# Substitutions in a nanobody directed at a bacterial VOC domain-containing protein

The target was a bacterial VOC domain-containing protein.

Target sequence: MILGMNHFTVIAENPQATMDFYTGMLGLKEGFRPDLGFPGAWLYGEDTRHAILHVYFDRPVPAQRAGVIDHMAFTAKGLREVKARFDAAGWKYDLRRQAGALWQLFCHDPNGAKVELDFDKAEEP

Starting nanobody, numbered sequentially along the chain: QLQLVESGGGLVQAGGSMRLSCAASRNIKDFVVGWHRQAPGKQRELVAKIFLSIASYADSVKGRFTISRDNTKNTVYLQMNSLKVEDTAVYYCAAKLFTKSDDYWGQGTQVTVSS

Modelled complex:
Amino acid sequence: MILGMNHFTVIAENPQATMDFYTGMLGLKEGFRPDLGFPGAWLYGEDTRHAILHVYFDRPVPAQRAGVIDHMAFTAKGLREVKARFDAAGWKYDLRRQAGALWQLFCHDPNGAKVELDFDKAEEP
Amino acid sequence: QLQLVESGGGLVQAGGSMRLSCAASRNIKDFVVGWHRQAPGKQRELVAKIFLSIASYADSVKGRFTISRDNTKNTVYLQMNSLKVEDTAVYYCAAKLFTKSDDYWGQGTQVTVSS
Repeated sequence: MILGMNHFTVIAENPQATMDFYTGMLGLKEGFRPDLGFPGAWLYGEDTRHAILHVYFDRPVPAQRAGVIDHMAFTAKGLREVKARFDAAGWKYDLRRQAGALWQLFCHDPNGAKVELDFDKAEEP
Repeated sequence: QLQLVESGGGLVQAGGSMRLSCAASRNIKDFVVGWHRQAPGKQRELVAKIFLSIASYADSVKGRFTISRDNTKNTVYLQMNSLKVEDTAVYYCAAKLFTKSDDYWGQGTQVTVSS
């Protein structure tokens, strides 16, 4: 029986750009990764016990960047700060809020992967 | 406080290259750092900026100028290639914390492109 989402893996076209995006822009932390015999990184949320995002550094990037998995969604906090980082970088995003619902920030990572961040409805941009 | 010191300006022939440096007095990891320029009789304009490793450029310099940073030296560079007479200006380094609106400015360095 499935108990929950464990992680996603992304292929980094540019490893440094990918790491700057997920750690610098989005606040994930690089942490422990066992020796797997190939280069990559494991990224952790603030309070996660497991790496929620894995990054491959030396795999071929698919020609088509979109697939049947439309996007990844992360639970996030600090809407104002995240928005300020995106604005400072000139990074394209779409911030939405349905009445009575959480804030959703949609963007693309450096590899073309679609990303959603979900913020508590009480946060202010 | 943050202090910024530009260097590398001078006289260059059209088609030439020049590299400007902006040395910061402290770590600038959380700063948006930009190069601006002001030609005589014109308004100051943003030329390039960098936050983390993410760079952006004015249309007039795309493909010719490259901004980069070295956090170990607290320094941001502007590599200017294929220089044109129109690039003649005083070039200013500016920086701000990404959460703030207050800019710190250097004193500027003159770049003169002769035909």

All structures and binding effects described here were predicted by computation, and none was measured.

1. The first mutant carried S56N in the binder's CDR2, where serine made no steady contact with the target. The modelled interaction got stronger, and this mutant became the baseline, the design on which further substitutions were made and judged. N56 just reached target A89 and G90, where a helix gives way to a loop, so the longer amide side chain may have begun to bridge a gap.

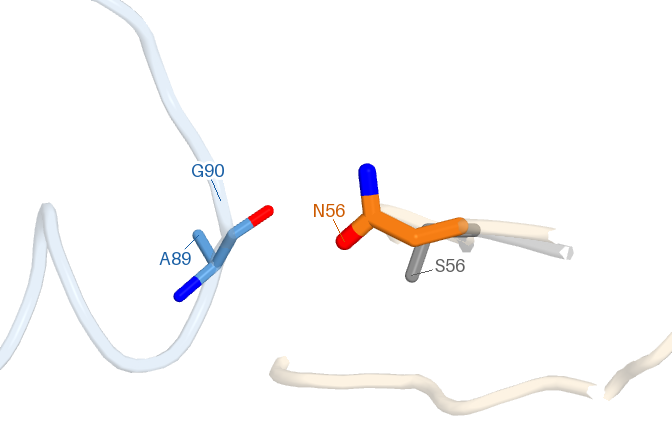
S56N beside target A89 and G90, with the old side chain in gray, the new one in orange and target residues in blue. In every panel, a dashed line is a polar contact in that particular model; the text goes by what most predictions agree on, which may be fewer bonds.

2. K49W and L52T in CDR2 were combined with F98E in CDR3. Binder K49 had grazed target D87, A88 and G90, L52 had rested against target G24 and M25, and F98 had covered target E81, A84 and R85. The mutant came out far behind in the prediction and could not be placed reliably. Trading a ring for a negative charge near target E81 was a plausible cause, although the three effects could not be separated.

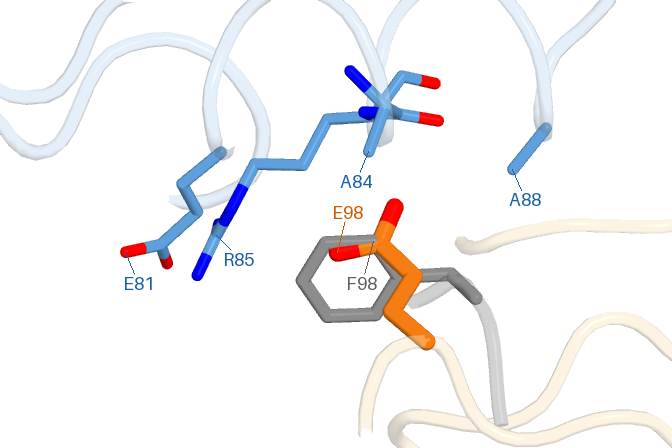
F98E laid onto the baseline pose, with target E81, A84, R85 and A88.

3. K49E, F51L and L52G were made together in CDR2. Binder F51 had lain against target M25, R85, A88 and A89, with K49 near target D87 and L52 on target G24 and M25. The modelled interaction became much weaker, and no dependable binding geometry emerged. Loss of nonpolar surface at two positions could have contributed, as could repulsion between the new glutamate and target D87.

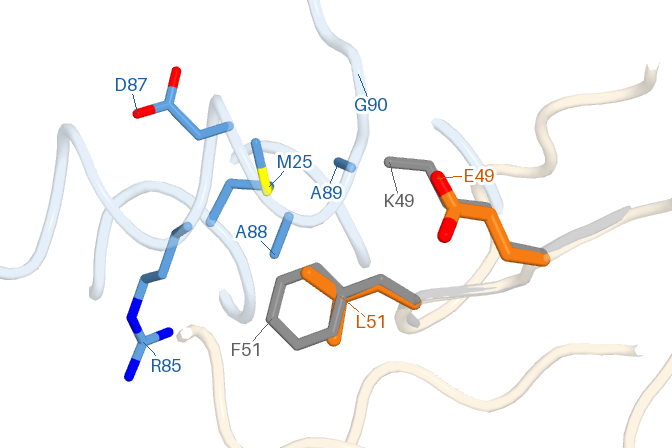
F51L and K49E laid onto the baseline pose, with target M25, R85, D87, A88, A89 and G90.

4. F98W exchanged one aromatic residue for another in CDR3, where phenylalanine had met the helical target residues E81, A84 and R85. The prediction put this mutant far behind the baseline. Its position on the target was uncertain, but the result suggested that aromatic character was not enough: the larger indole may not have fitted where the phenyl ring had.

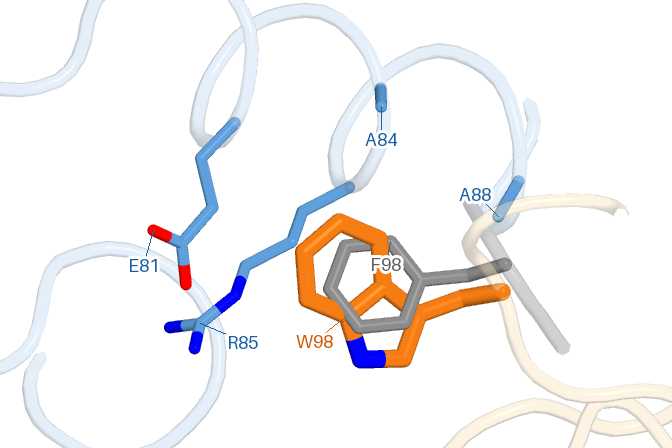
F98W with target E81, A84, R85 and A88.

5. K49I, L52Q and S53K altered CDR2, where S53 had formed a hydrogen bond with target D20, L52 had touched target G24 and M25, and K49 had skimmed the helix end around target A88. A much weaker modelled interaction followed, with no trustworthy pose. Lysine might seem a natural partner for aspartate, but it may have been too long for a site served by a short hydroxyl. The other two substitutions could equally have been responsible.

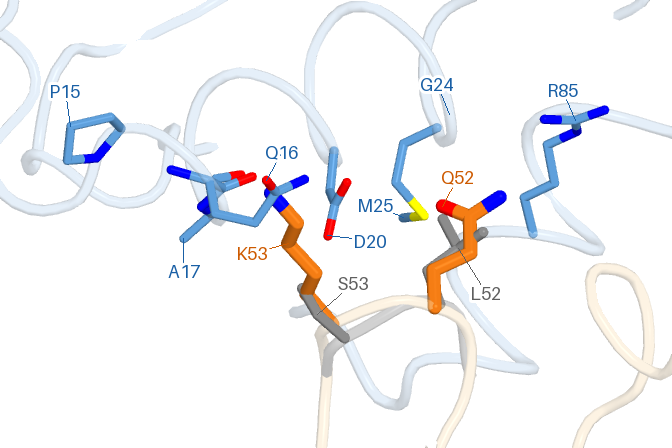
L52Q and S53K laid onto the baseline pose, with target P15, Q16, A17, D20, G24, M25 and R85.

6. F51L was made alone, replacing the CDR2 ring that spanned target M25 on one helix and R85, A88 and A89 on another. The mutant fell far behind in the prediction, and its contacts could not be assigned. This substitution was therefore damaging even without its companions from mutant 3. Because leucine is also hydrophobic, the shape of the side chain probably mattered in these surroundings.

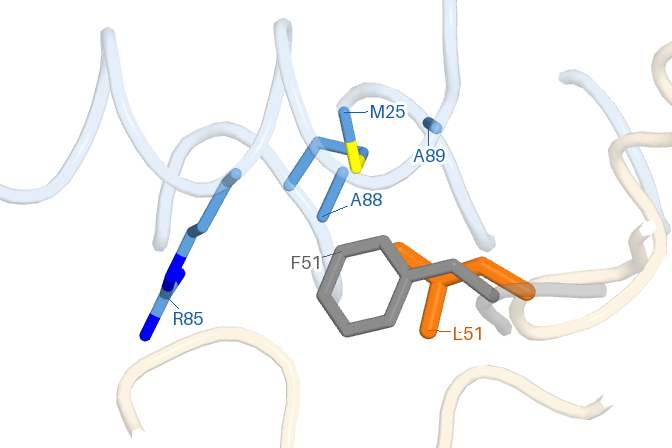
F51L with target M25, R85, A88 and A89.

7. I54F changed a CDR2 residue that had packed against target M25, A89 and W91. The mutant came out ahead in the prediction and became the baseline, now carrying both F54 and N56. The ring kept the isoleucine's partners and added target A17, D20 and F21, apparently filling a largely hydrophobic site more completely. Nearby, binder L52 gained contact with target D20 and binder S53 gained a backbone hydrogen bond to it, while binder F51 and L52 lost contact with target M25.

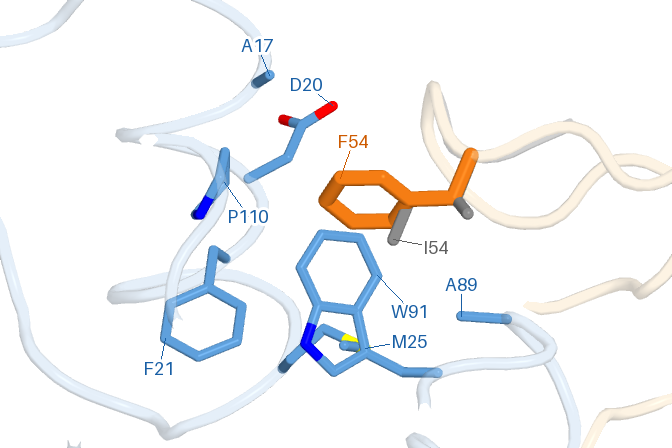
I54F with target A17, D20, F21, M25, A89, W91 and P110.

8. F54V put a small branched side chain in place of the ring that contacted target A17, D20, F21, M25, A89 and W91. The modelled interaction weakened sharply. V54 reached only target A89 and W91, and binder V32 lost its contact with target A88, although binder L52 regained target M25. Valine was probably too short to span the site.

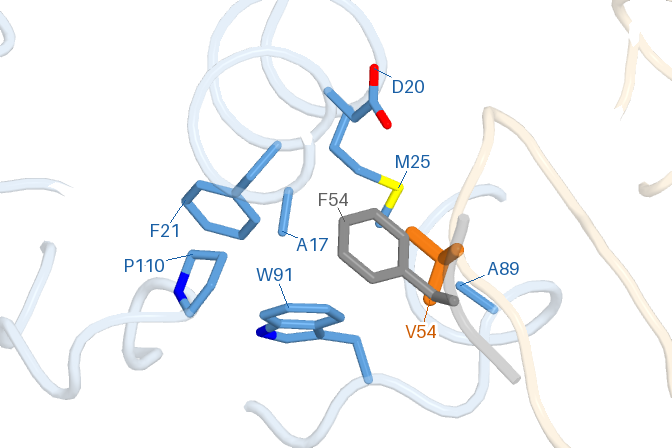
F54V with target A17, D20, F21, M25, A89, W91 and P110.

9. K49L, F54V and N56Y were combined in CDR2. In this baseline, K49 donated a hydrogen bond to the backbone of target D87, F54 occupied the site around target F21 and W91, and N56 brushed target A89 and G90. The mutant finished far behind in the prediction, without a credible docked arrangement. F54V had been enough for a large loss by itself, so little could be learned about the other substitutions.

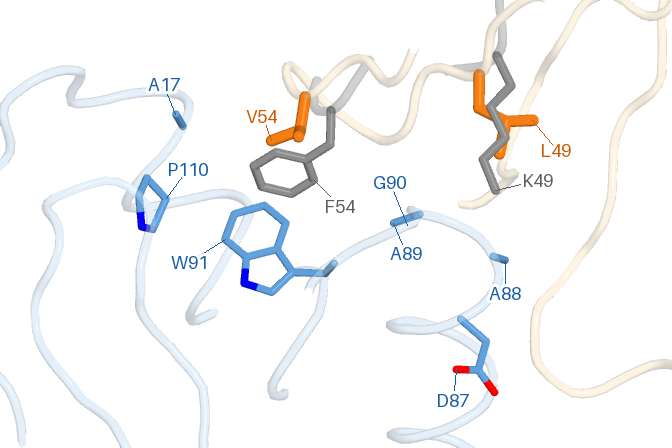
F54V and K49L with target A17, D87, A88, A89, G90, W91 and P110.

10. V32S in CDR1, F54I in CDR2 and D102G in CDR3 were introduced together. Binder V32 had touched target A88, F54 had reached from target A17 to W91, and D102 had no steady partner on the target. The modelled interaction was much weaker and the pose unresolved. Returning to isoleucine presumably gave up the gain of mutant 7, but earlier designs had docked with I54, so the other changes probably added to the loss.

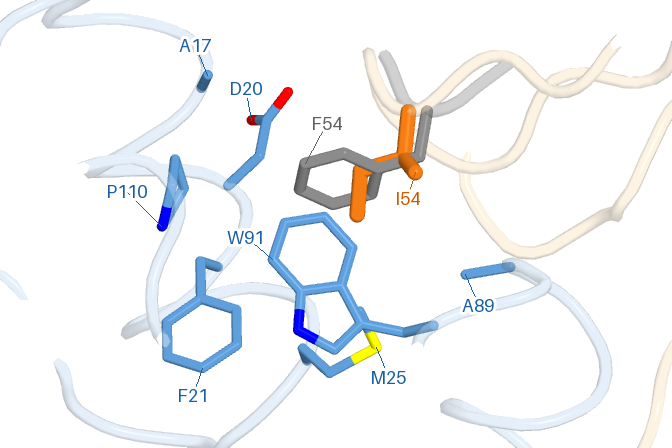
F54I with target A17, D20, F21, M25, A89, W91 and P110.

11. F54E replaced the CDR2 ring that lay among target A17, D20, F21, M25, A89 and W91 with an acidic side chain. In the prediction this mutant trailed the baseline by a wide margin, and it could not be positioned with confidence. A carboxylate would probably have been costly to bury among nonpolar residues, especially beside the like charge of target D20.

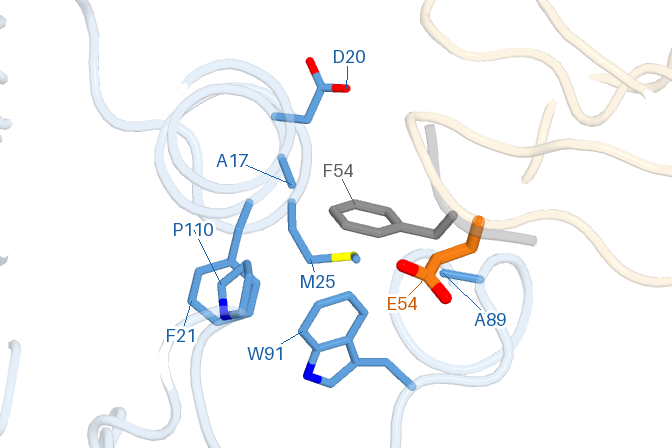
F54E with target A17, D20, F21, M25, A89, W91 and P110.

12. V32S in CDR1 was joined by L52F and N56S in CDR2. The valine had contacted target A88, the leucine target D20 and G24, and the asparagine, lightly, target A89 and G90. The modelled interaction got far weaker. F52 kept the leucine's partners and added target M25, but S32 only grazed target A88 and S56 made no lasting contact. The two serines may have loosened the hold on the helix end, though no single cause was isolated.

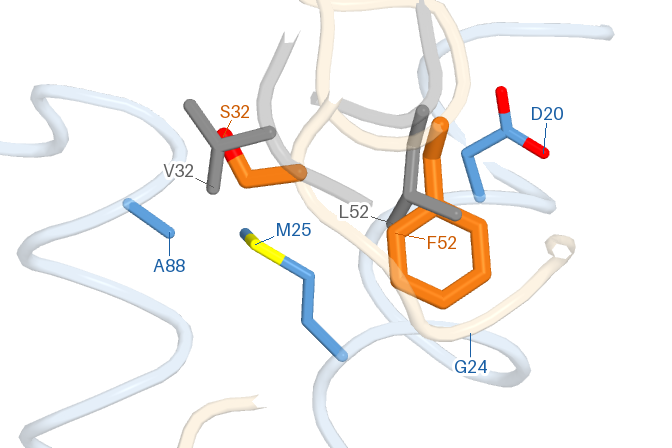
L52F and V32S with target D20, G24, M25 and A88.

13. K49T, F51V and L52Y redistributed bulk within CDR2. Binder K49 had bonded to the backbone of target D87, F51 had covered target R85, A88 and A89, and L52 had met target D20 and G24. The prediction was about level, and the baseline was retained. T49 just touched target A88, V51 kept target A88 and A89, and Y52 added target M25 and a hydrogen bond to the backbone of target G24. Binder F98 and T99 gained target A88 and E81, respectively, while binder F54 lost target A89. The added contacts may have offset the missing ring at position 51, which would explain the contrast with F51L.

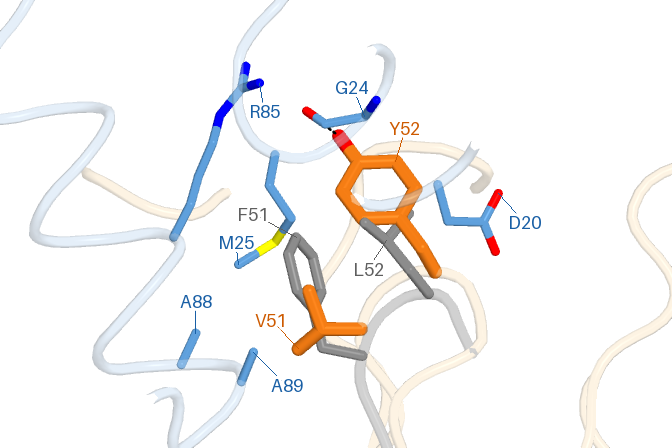
L52Y and F51V with target D20, G24, M25, R85, A88 and A89.

14. D102P altered a CDR3 residue that had no steady contact with the target. The modelled interaction was essentially unchanged, and the substitution was not carried forward. Proline also stayed clear of the target, although binder F51 regained target M25. Lying outside the interface probably allowed this position to lose a charge and accept a more restricted backbone.

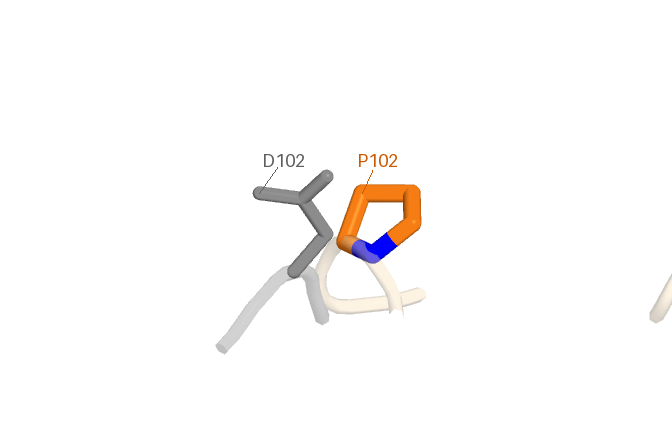
D102P, with the old binder laid onto the new pose and no target residue close enough to be drawn.

15. K49R, L52V and N56Q were three conservative substitutions in CDR2. The lysine had bonded to the backbone of target D87, the leucine had lain on target D20 and G24, and the asparagine had only just reached target A89 and G90. The modelled interaction strengthened, and all three entered the baseline. R49 and V52 kept their predecessors' contacts, whereas Q56 packed against target A89 and G90 and formed hydrogen bonds to the backbone of target A88 and A89. Binder F51 picked up target M25, but binder S53 lost its backbone bond to target D20 and F54 lost target A17. Glutamine's extra methylene offered a likely explanation for the gain, though this mutant alone could not establish it.

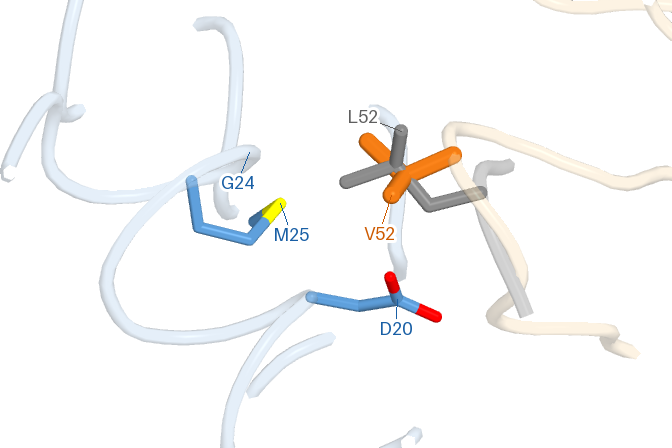
L52V with target D20, G24 and M25.

16. F51E introduced a charge where the CDR2 phenylalanine had contacted target M25, R85, A88 and A89. The mutant landed far behind in the prediction, with no well-defined complex. Any attraction to target R85 apparently failed to make up for removing the ring and placing a carboxylate against methionine and alanine side chains.

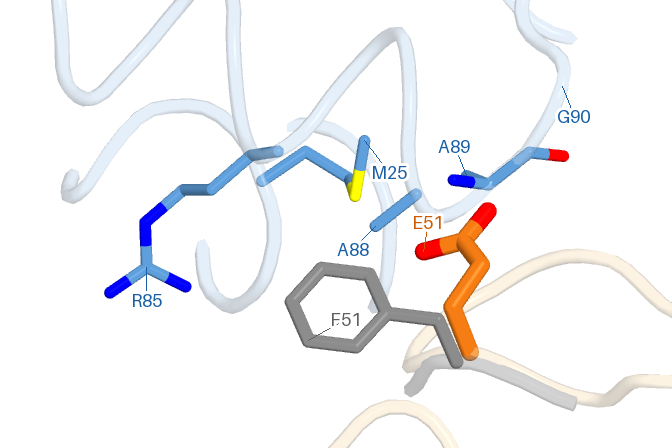
F51E laid onto the baseline pose, with target M25, R85, A88, A89 and G90.

17. R49K and V52L restored two starting CDR2 residues and were accompanied by T99D in CDR3. Binder R49 had bonded to the backbone of target D87, V52 had touched target D20 and G24, and T99 had lacked a steady contact. This mutant moved ahead in the prediction and became the baseline. K49 made no steady contact, L52 kept the valine's partners, and D99 brushed target A84. Binder S53 recovered its backbone bond to target D20 and F54 recovered target A17, while F51 lost target M25. Leucine may have seated CDR2 better, or aspartate may have suited the positive charge of target R85, but the contacts did not settle the cause.

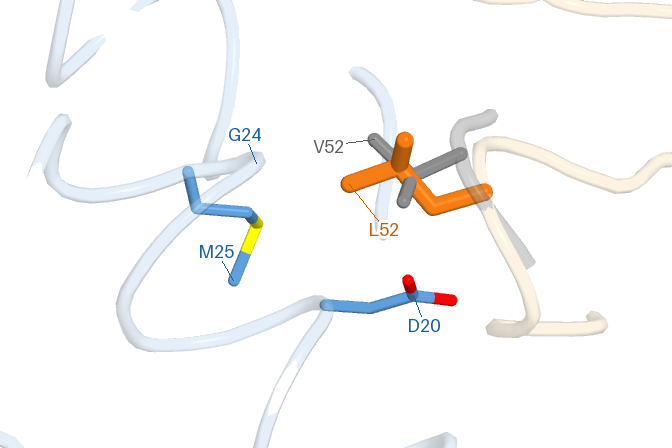
V52L with target D20, G24 and M25.

18. Q56S shortened the CDR2 side chain that had bonded to the backbone of target A88 and A89 and rested against target G90. The modelled interaction got weaker, so glutamine was kept. S56 had no persistent contact with the target. This single substitution supported the inference that position 56 benefited from a polar group with enough reach to meet the helix end.

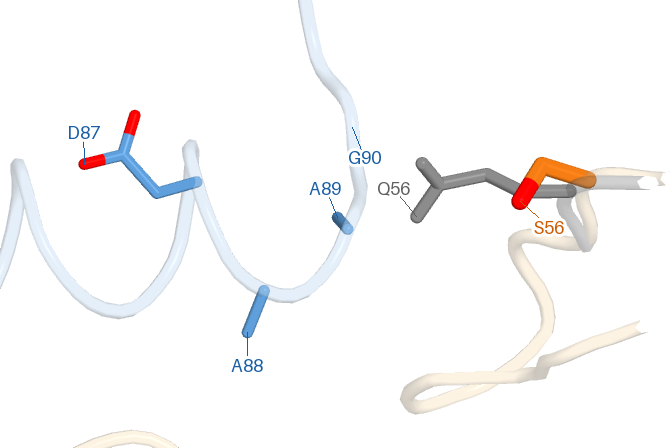
Q56S with target D87, A88, A89 and G90.

The best design overall was mutant 17, which differed from the start by I54F, S56Q and T99D. It came out far ahead of the starting nanobody in the prediction, and its interface was modelled with confidence.

Final sequence: QLQLVESGGGLVQAGGSMRLSCAASRNIKDFVVGWHRQAPGKQRELVAKIFLSFAQYADSVKGRFTISRDNTKNTVYLQMNSLKVEDTAVYYCAAKLFDKSDDYWGQGTQVTVSS

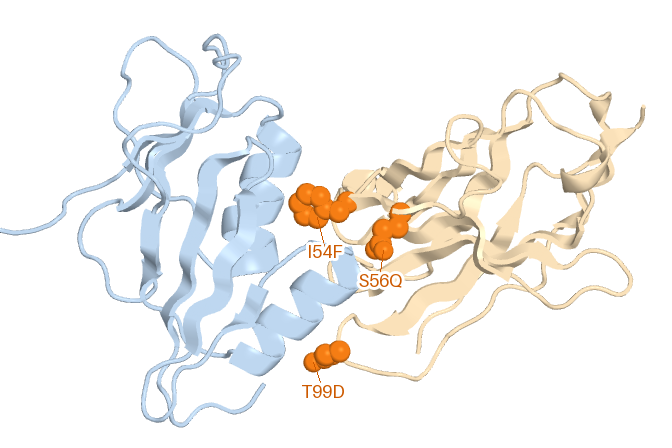
The whole final complex, with the target in pale blue, the binder in pale orange and the side chains that differ from the start as orange spheres.

Against this target, the predictions favored an interface carried mainly by CDR2. At binder position 54 they preferred phenylalanine, which spanned the site formed by target A17, D20, F21, M25, A89 and W91. At position 56 they preferred glutamine, long enough to form hydrogen bonds with the backbone of target A88 and A89. Around these, the best design kept F51 against target R85, A88 and A89, L52 against target D20 and G24, and S53 bonded to target D20. The other loops supported it, with binder F98 on target E81, A84 and R85, V32 on target A88, and D30 in a salt bridge with target R85.

The predictions disfavored valine at binder position 54, glutamate at 51 or 54, and even the seemingly mild F51L and F98W. A smaller residue at 51 was tolerated only in the mutant that also carried T49 and Y52. Binder positions 49, 52 and 102 allowed some variation, but the strongest modelled interaction came from retaining phenyl rings at 51, 54 and 98 together with a long amide side chain at 56.